Substitutions in an antibody Fv against a TOBE domain-containing protein from Dermacoccus

The starting design was an antibody Fv that sat across strands and loops of a TOBE domain-containing protein from Dermacoccus. All structures here are models, and every verdict on binding is a prediction from a computed interface score.

Target sequence: MAGHSGFIGSPAMNLFEVPIKDGKVLLGTSSIPMPTSANPKANRVTLGIRPEDLAPADEGLKVDVVMVEELGADAYVYGKTQADGEEYQVMARVDGRRPPKKGDTIFFAPKTDHIHLFDVETGERVND

Starting heavy and light chains: VH: EVQLVESGGGLVQPGGSLRLSCAASGFDISLAVLHWVRQAPGKGLEWVGLINNVFDDTIYDPKFQDRATISADNSKNTAYLQMNSLRAEDTAVYYCAREYALVIVYWGQGTLVTVSS VL: DIQMTQSPSSLSASVGDRVTITCRASRDIDYRLNWYQQKPGKAPKVLIYYADRLLEGVPSRFSGSGSGTDYTLTISSLQPEDFATYYCLQDDDTPFTFGQGTKVEIK

Numbering runs sequentially along each chain, and binder residues are marked heavy or light. In CDR-H3, heavy Arg98, Tyr100 and Ala101 gathered around target Glu69, while heavy Leu102 lay against target Tyr76 and Met91. Target Leu71 was surrounded by heavy Ala101, Val103 and Val105 and light Tyr49 and Leu55. Light Arg32, Arg53 and Asp92 formed salt bridges with target Glu52, Asp74 and Arg50, respectively, and CDR-L3 met the target loop at Ser10.

1. Heavy D57M with light D92Q was predicted to leave binding about unchanged. Heavy Met57 reached target Gly9, where the aspartate had made no lasting contact. Light Gln92, being neutral, gave up the salt bridge to target Arg50, and light Arg32 stopped resting on that arginine too. Either the bridge was worth little or the methionine made up for it. The starting design remained the running best.

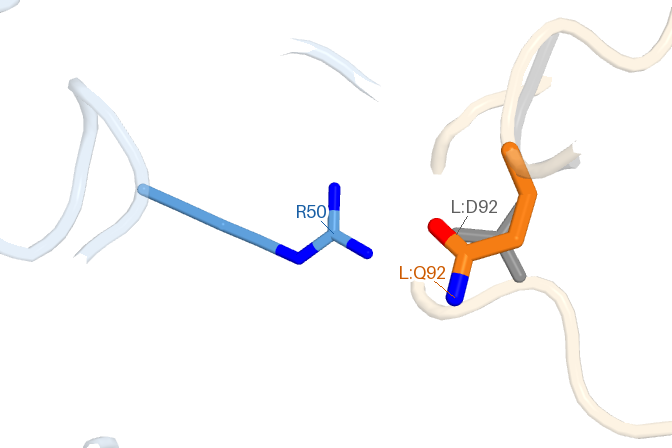
Light D92Q beside target Arg50, with the old side chain in gray, the new one in orange and target residues in blue. Throughout, dashed lines are the polar contacts of just the one model drawn; some don't hold up in repeat predictions, and the text doesn't count them.

2. Heavy I59T/Y100D was expected to reduce affinity and was dropped. The mutant could not be placed reliably, so its contacts are unknown. Heavy Ile59 had only grazed target Gly9 and Ser10, whereas heavy Tyr100 had rested on target Glu69. Replacing that ring with a carboxylate next to a glutamate is the likelier problem, though the pair was not separated.

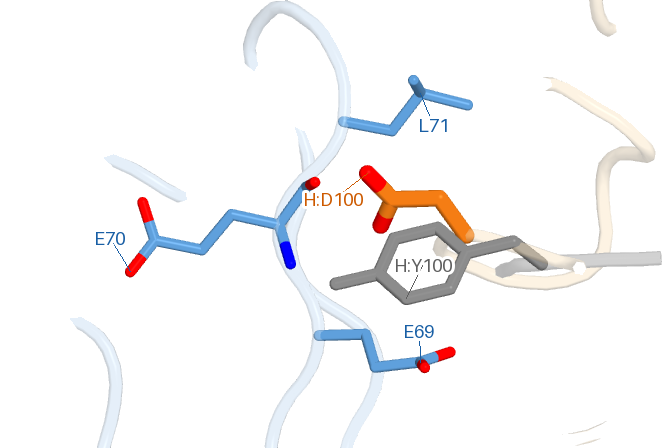
Heavy Y100D with target Glu69, Glu70 and Leu71.

3. Heavy L31I with light Y49R brought a large predicted loss, with no dependable model of the complex. Heavy Leu31 had no regular partner. Light Tyr49, a framework residue, had lain along target Leu71, Gly72 and Asp74, hydrogen bonding to Asp74 and to the backbone of Leu71 and Ala73. Arginine might seem to suit the aspartate, but a long, charged side chain may have fitted poorly beside the leucine.

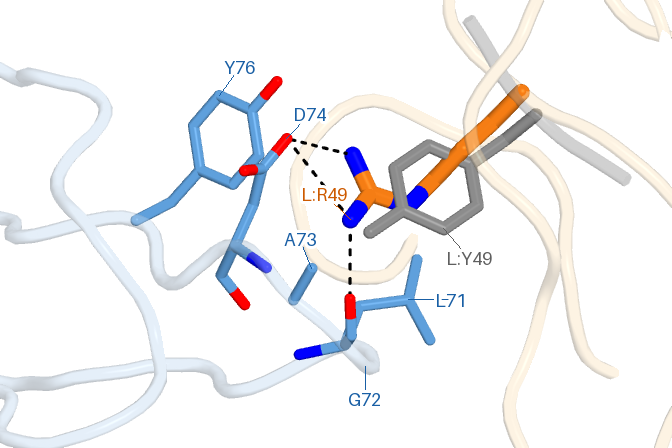
Light Y49R with target Leu71, Gly72, Ala73, Asp74 and Tyr76.

4. Heavy V54I alone made no clear difference to the score and was not kept. Valine and isoleucine both just brushed target Gln89, so in this pose the extra methylene apparently had no surface to cover.

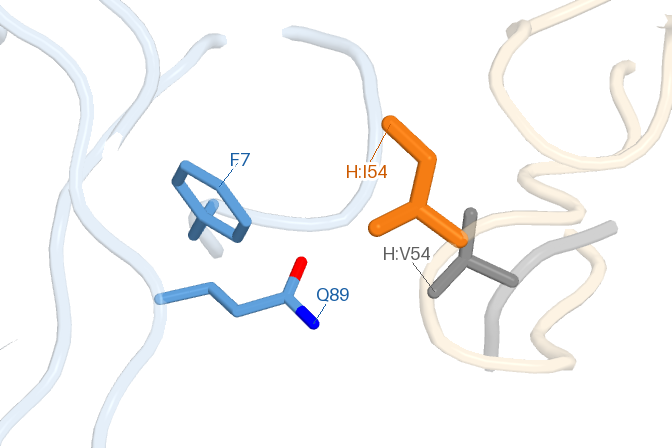
Heavy V54I near target Phe7 and Gln89.

5. Light D30Y/T94K was predicted to improve binding greatly and became the running best. Light Asp30 had been idle, but the tyrosine lay against target Arg50 and His116, both good partners for an aromatic ring. Light Lys94 exchanged the threonine's contacts with target Ser10 for a hydrogen bond to the backbone of target Gly9. Light Arg32 also drew away from target Arg50, possibly easing repulsion, and heavy Leu102 left target Ala12. The new aromatic contact is an attractive explanation, but neither substitution was tested alone.

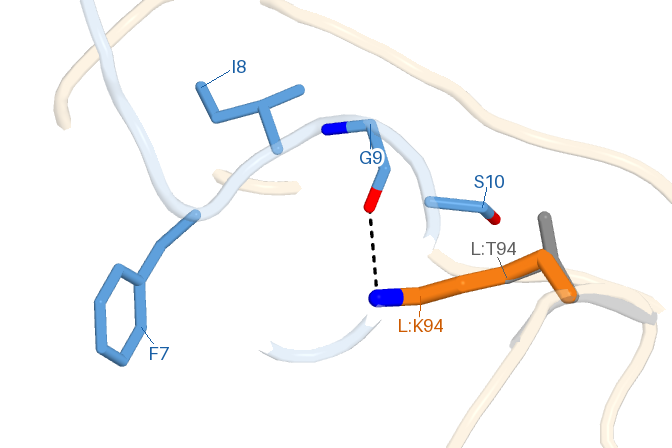
Light T94K with target Phe7, Ile8, Gly9 and Ser10, the old binder laid onto the new pose.

6. Heavy A101R with light R32M/D93G was computed to be strongly unfavorable, and its placement was uncertain. The two light residues had been making only marginal contacts. Heavy Ala101, however, was tucked against target Leu71 and Tyr76, with its backbone hydrogen bonded to target Glu69. An arginine probably did not fit that space, although the light substitutions may have contributed.

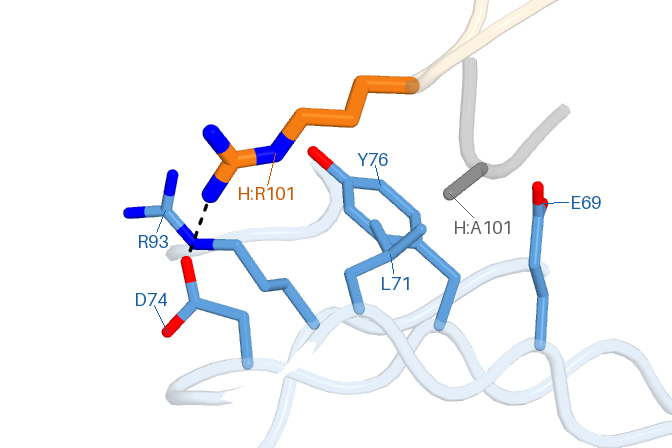
Heavy A101R with target Glu69, Leu71, Asp74, Tyr76 and Arg93.

7. Heavy F55N/Y100F with light Y30G was far inferior by the score. Heavy Asn55 lost the phenylalanine's contact with target Gln89, and light Gly30 had no side chain to offer target Arg50 and His116. Heavy Phe100 still covered target Glu69, along with Glu70 and Leu71, but lacked the tyrosine's hydrogen bond to the Glu70 backbone. With two rings and a hydroxyl removed together, the loss cannot be pinned on any one of them.

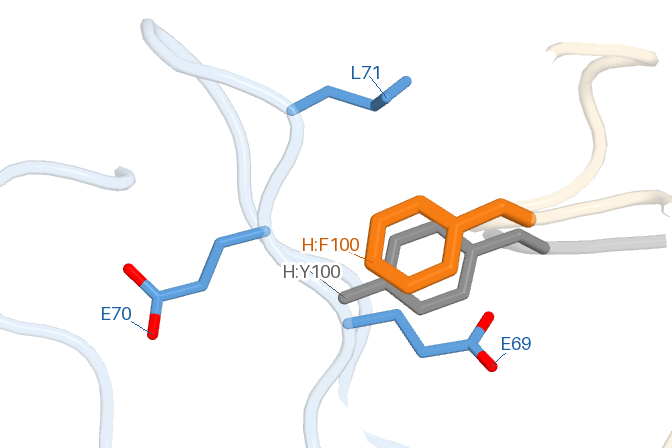
Heavy Y100F with target Glu69, Glu70 and Leu71.

8. Heavy V54I/L102R with light F96W gave a predicted gain and became the running best. The pose shifted, and heavy Ile54 now lay against target Met67 and Tyr78, with heavy Phe55 joining it at Tyr78. Heavy Arg102 kept the leucine's contacts with target Tyr76 and Met91 and traded Pro51 for Ala12, presumably using its long aliphatic stem. Light Trp96 reached target Pro11, which the smaller phenylalanine had not. Light Arg32 gained a salt bridge to target Glu52 and a hydrogen bond to Tyr76, while light Tyr49 lost its contacts with target Gly72 and Asp74. Since V54I alone had been neutral, any benefit from it probably depended on the new setting.

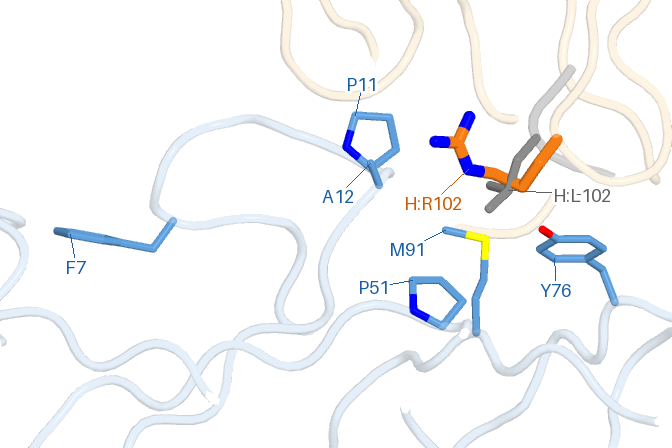
Heavy L102R with target Phe7, Pro11, Ala12, Pro51, Tyr76 and Met91.

9. Heavy L31E/D57Q left the expected affinity about level and was set aside. Heavy Glu31 settled on target Met67 and formed a salt bridge with target Lys102, while heavy Gln57 only skimmed target Ser5, Phe7, Ile8 and Gln89. Light Tyr50 gained hydrogen bonds, but light Arg32 lost its bridge to target Glu52, so the changes may have cancelled.

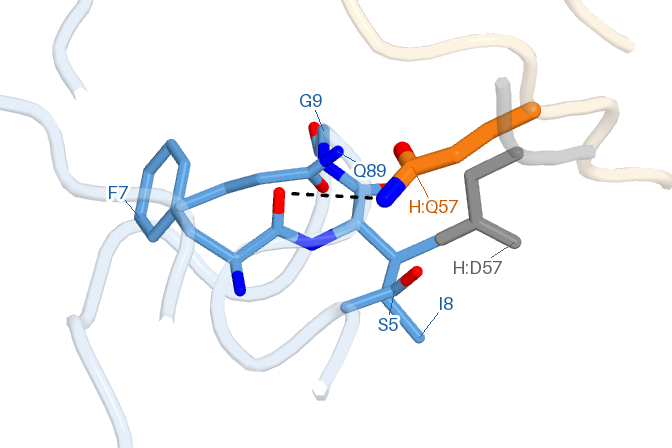
Heavy D57Q with target Ser5, Phe7, Ile8, Gly9 and Gln89.

10. Heavy L50Y/I59L with light Y49F scored much like the running best and did not replace it. Heavy Tyr50 picked up target Pro11 as heavy position 59 moved from that proline to Gly9. Light Phe49 covered target Leu71 as the tyrosine had, suggesting that the hydroxyl mattered little in this pose. Light Arg32 lost its links to target Glu52 and Tyr76, perhaps offsetting any gain.

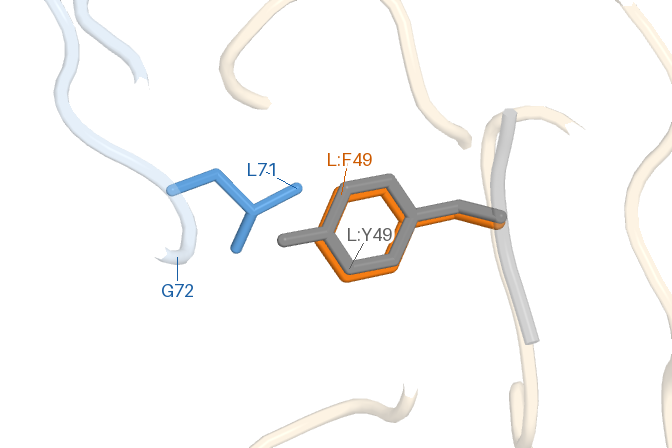
Light Y49F with target Leu71 and Gly72.

11. Heavy Y100R/R102K with light R27K was predicted to impair binding and was discarded. Heavy Arg100 kept the hydrogen bond to the backbone of target Glu70 but lost the ring's close fit over Glu69 and Glu70, and it formed no salt bridge despite its charge. Heavy Lys102 still met target Tyr76 and Met91, exchanging Ala12 for Tyr78. Light Lys27 withdrew from the positive charge of target Arg50, but any relief was outweighed, perhaps by the missing ring and by light Arg32 losing target Glu52 and Tyr76.

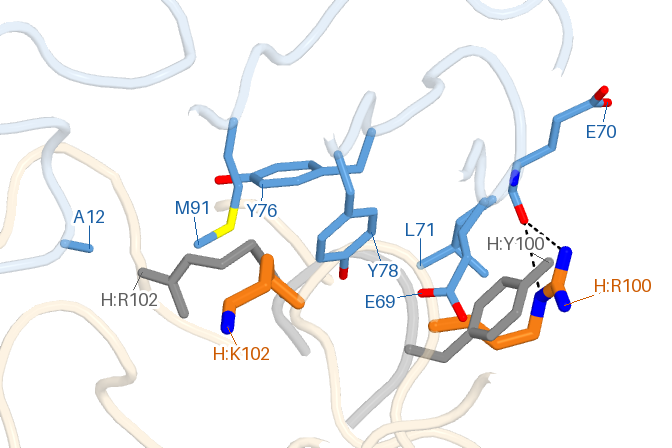
Heavy R102K and Y100R with target Ala12, Glu69, Glu70, Leu71, Tyr76, Tyr78 and Met91.

12. Light L55Y was computed to be neutral and was not carried forward. The tyrosine made fuller contact with target Leu71 than the leucine had, and CDR-L3 gained contacts with target Pro11 and Ala12, while light Tyr50 slipped off target Glu52. Target Leu71 may already have been covered well enough.

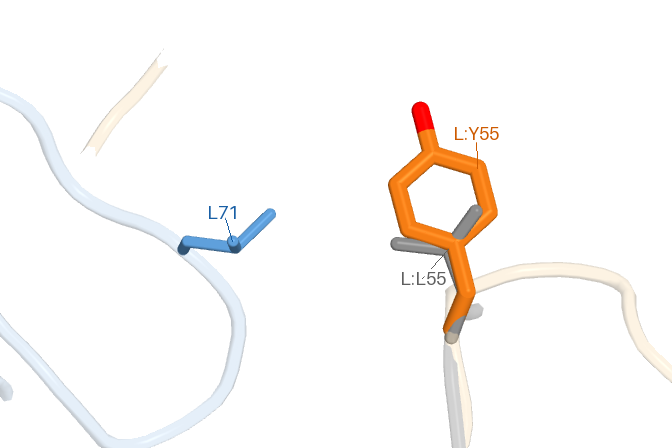
Light L55Y beside target Leu71.

13. Light Y49N produced neither a predicted gain nor a loss, and the tyrosine stayed. The shorter asparagine scarcely reached target Leu71, but light Leu55 came into contact with it and may have compensated. This pose evidently did not require a ring at light position 49.

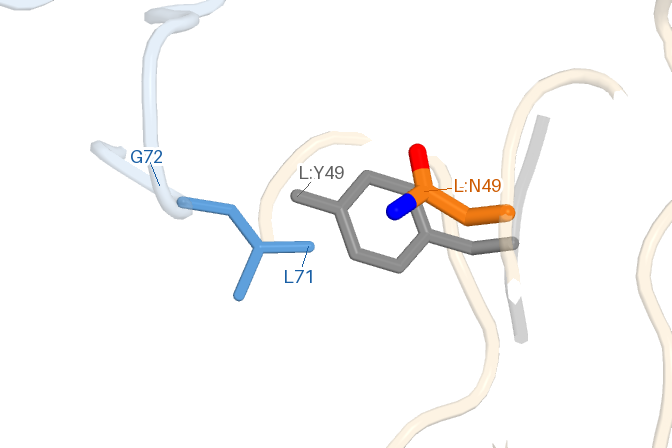
Light Y49N with target Leu71 and Gly72.

14. Light Y49T/R53N/D91V was expected to reduce affinity sharply and gave no trustworthy pose. Light Tyr49 had covered target Leu71, light Arg53 had paired with target Asp74, and light Asp91 had only grazed target Ala12. Because position 49 had just tolerated a small polar residue, suspicion falls more on the lost salt bridge or the new valine.

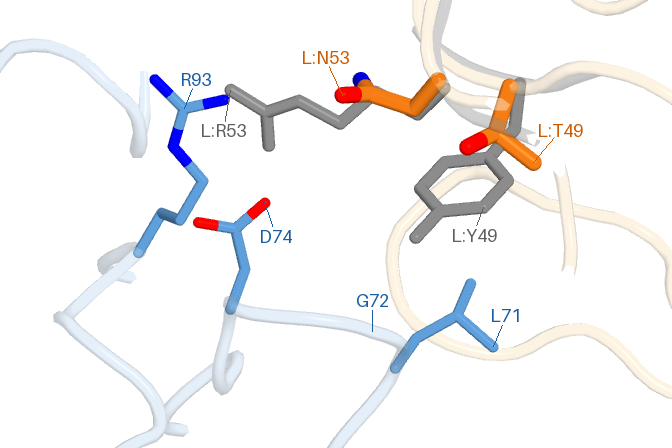
Light R53N and Y49T with target Leu71, Gly72, Asp74 and Arg93, the mutant laid onto the earlier design's pose.

15. Light R53W on its own caused a large predicted loss. The tryptophan rested on target Ala73 but could not replace the salt bridge to target Asp74, and light Arg32 and Tyr50 both lost contacts with target Glu52. This single substitution showed the value of the arginine to the score. Its pairing with the aspartate apparently outweighed any repulsion from nearby target Arg93.

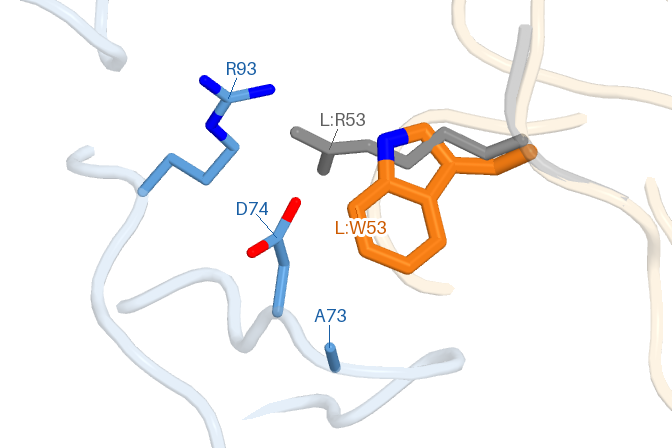
Light R53W with target Ala73, Asp74 and Arg93.

16. Heavy Y100E with light R53N was far inferior to the running best by the score. Heavy Glu100 put a negative charge against target Glu69 and lost the hydrogen bond to the Glu70 backbone. Light Asn53 hardly reached target Asp74, leaving no salt bridge. Both positions had featured in earlier losses, so both plausibly contributed, and added contact with target Leu71 from heavy Val105 and light Leu55 did not rescue the mutant.

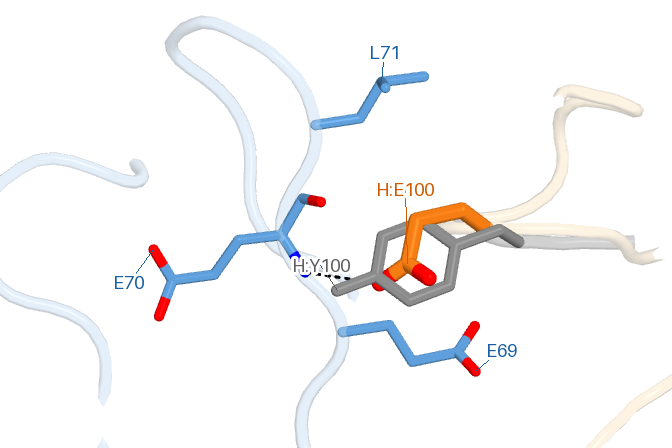
Heavy Y100E with target Glu69, Glu70 and Leu71.

17. Light K94S was predicted to improve binding and became the running best. Light Lys94 had by now only brushed target Ile8, and the serine was similarly light on target Gly9 and Ser10. The gains appeared elsewhere: light Asp92 made a backbone-to-backbone hydrogen bond with target Ala12, light Asp93 bonded to target Ser10, and heavy Arg102 reached target Phe7. The smaller side chain may have let CDR-L3 settle closer to the target loop.

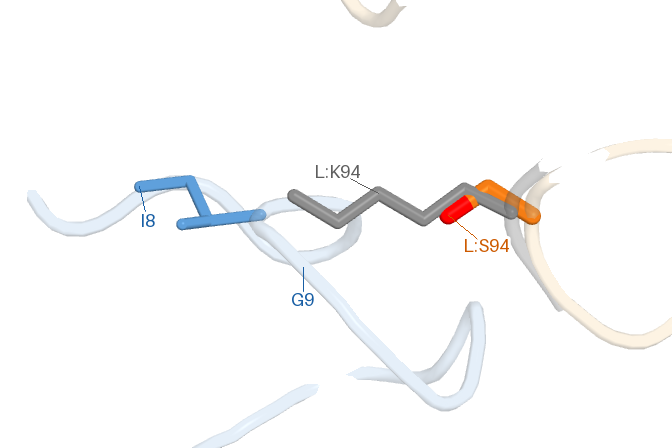
Light K94S with target Ile8 and Gly9.

That last mutant was the best overall, with a confidently modelled interface and a large predicted gain over the start. It carried heavy V54I/L102R and light D30Y/T94S/F96W.

Final heavy and light chains: VH: EVQLVESGGGLVQPGGSLRLSCAASGFDISLAVLHWVRQAPGKGLEWVGLINNIFDDTIYDPKFQDRATISADNSKNTAYLQMNSLRAEDTAVYYCAREYARVIVYWGQGTLVTVSS VL: DIQMTQSPSSLSASVGDRVTITCRASRDIYYRLNWYQQKPGKAPKVLIYYADRLLEGVPSRFSGSGSGTDYTLTISSLQPEDFATYYCLQDDDSPWTFGQGTKVEIK

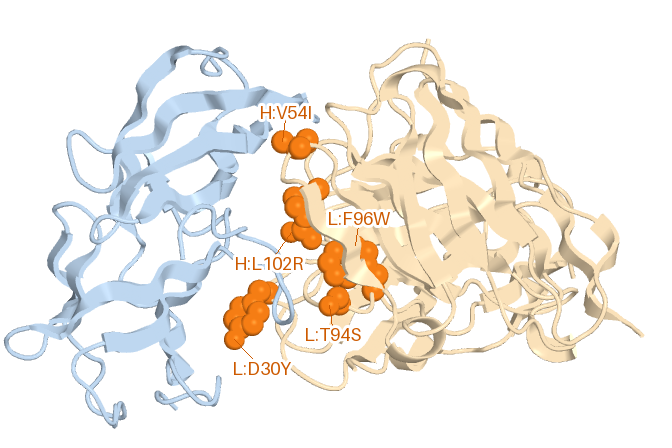
The whole final complex, with the target in pale blue, the binder in pale orange and side chains that differ from the start as orange spheres.

For this target, the predictions favor an arginine at light 53 facing target Asp74 and a small residue such as serine at light 94, the two preferences backed by single substitutions. Combined substitutions also favored tyrosine at heavy 100 over target Glu69 and Glu70, a small side chain at heavy 101, and an aromatic ring at light 30 against target Arg50 and His116. The best model had hydrophobic residues at heavy 54 and 55 on the target patch around Tyr78, a long side chain at heavy 102 across target Tyr76 and Met91, and tryptophan at light 96. Heavy Arg98 and light Arg32 complemented target Glu69 and Glu52.

The predictions argue against removing the charge at light 53 and, less directly, against acids at heavy 100, bulk at heavy 101 and arginine at light 49. Extra coverage of target Leu71 and new contacts from heavy 31, 50 and 57 brought no net predicted benefit in the mutants tried.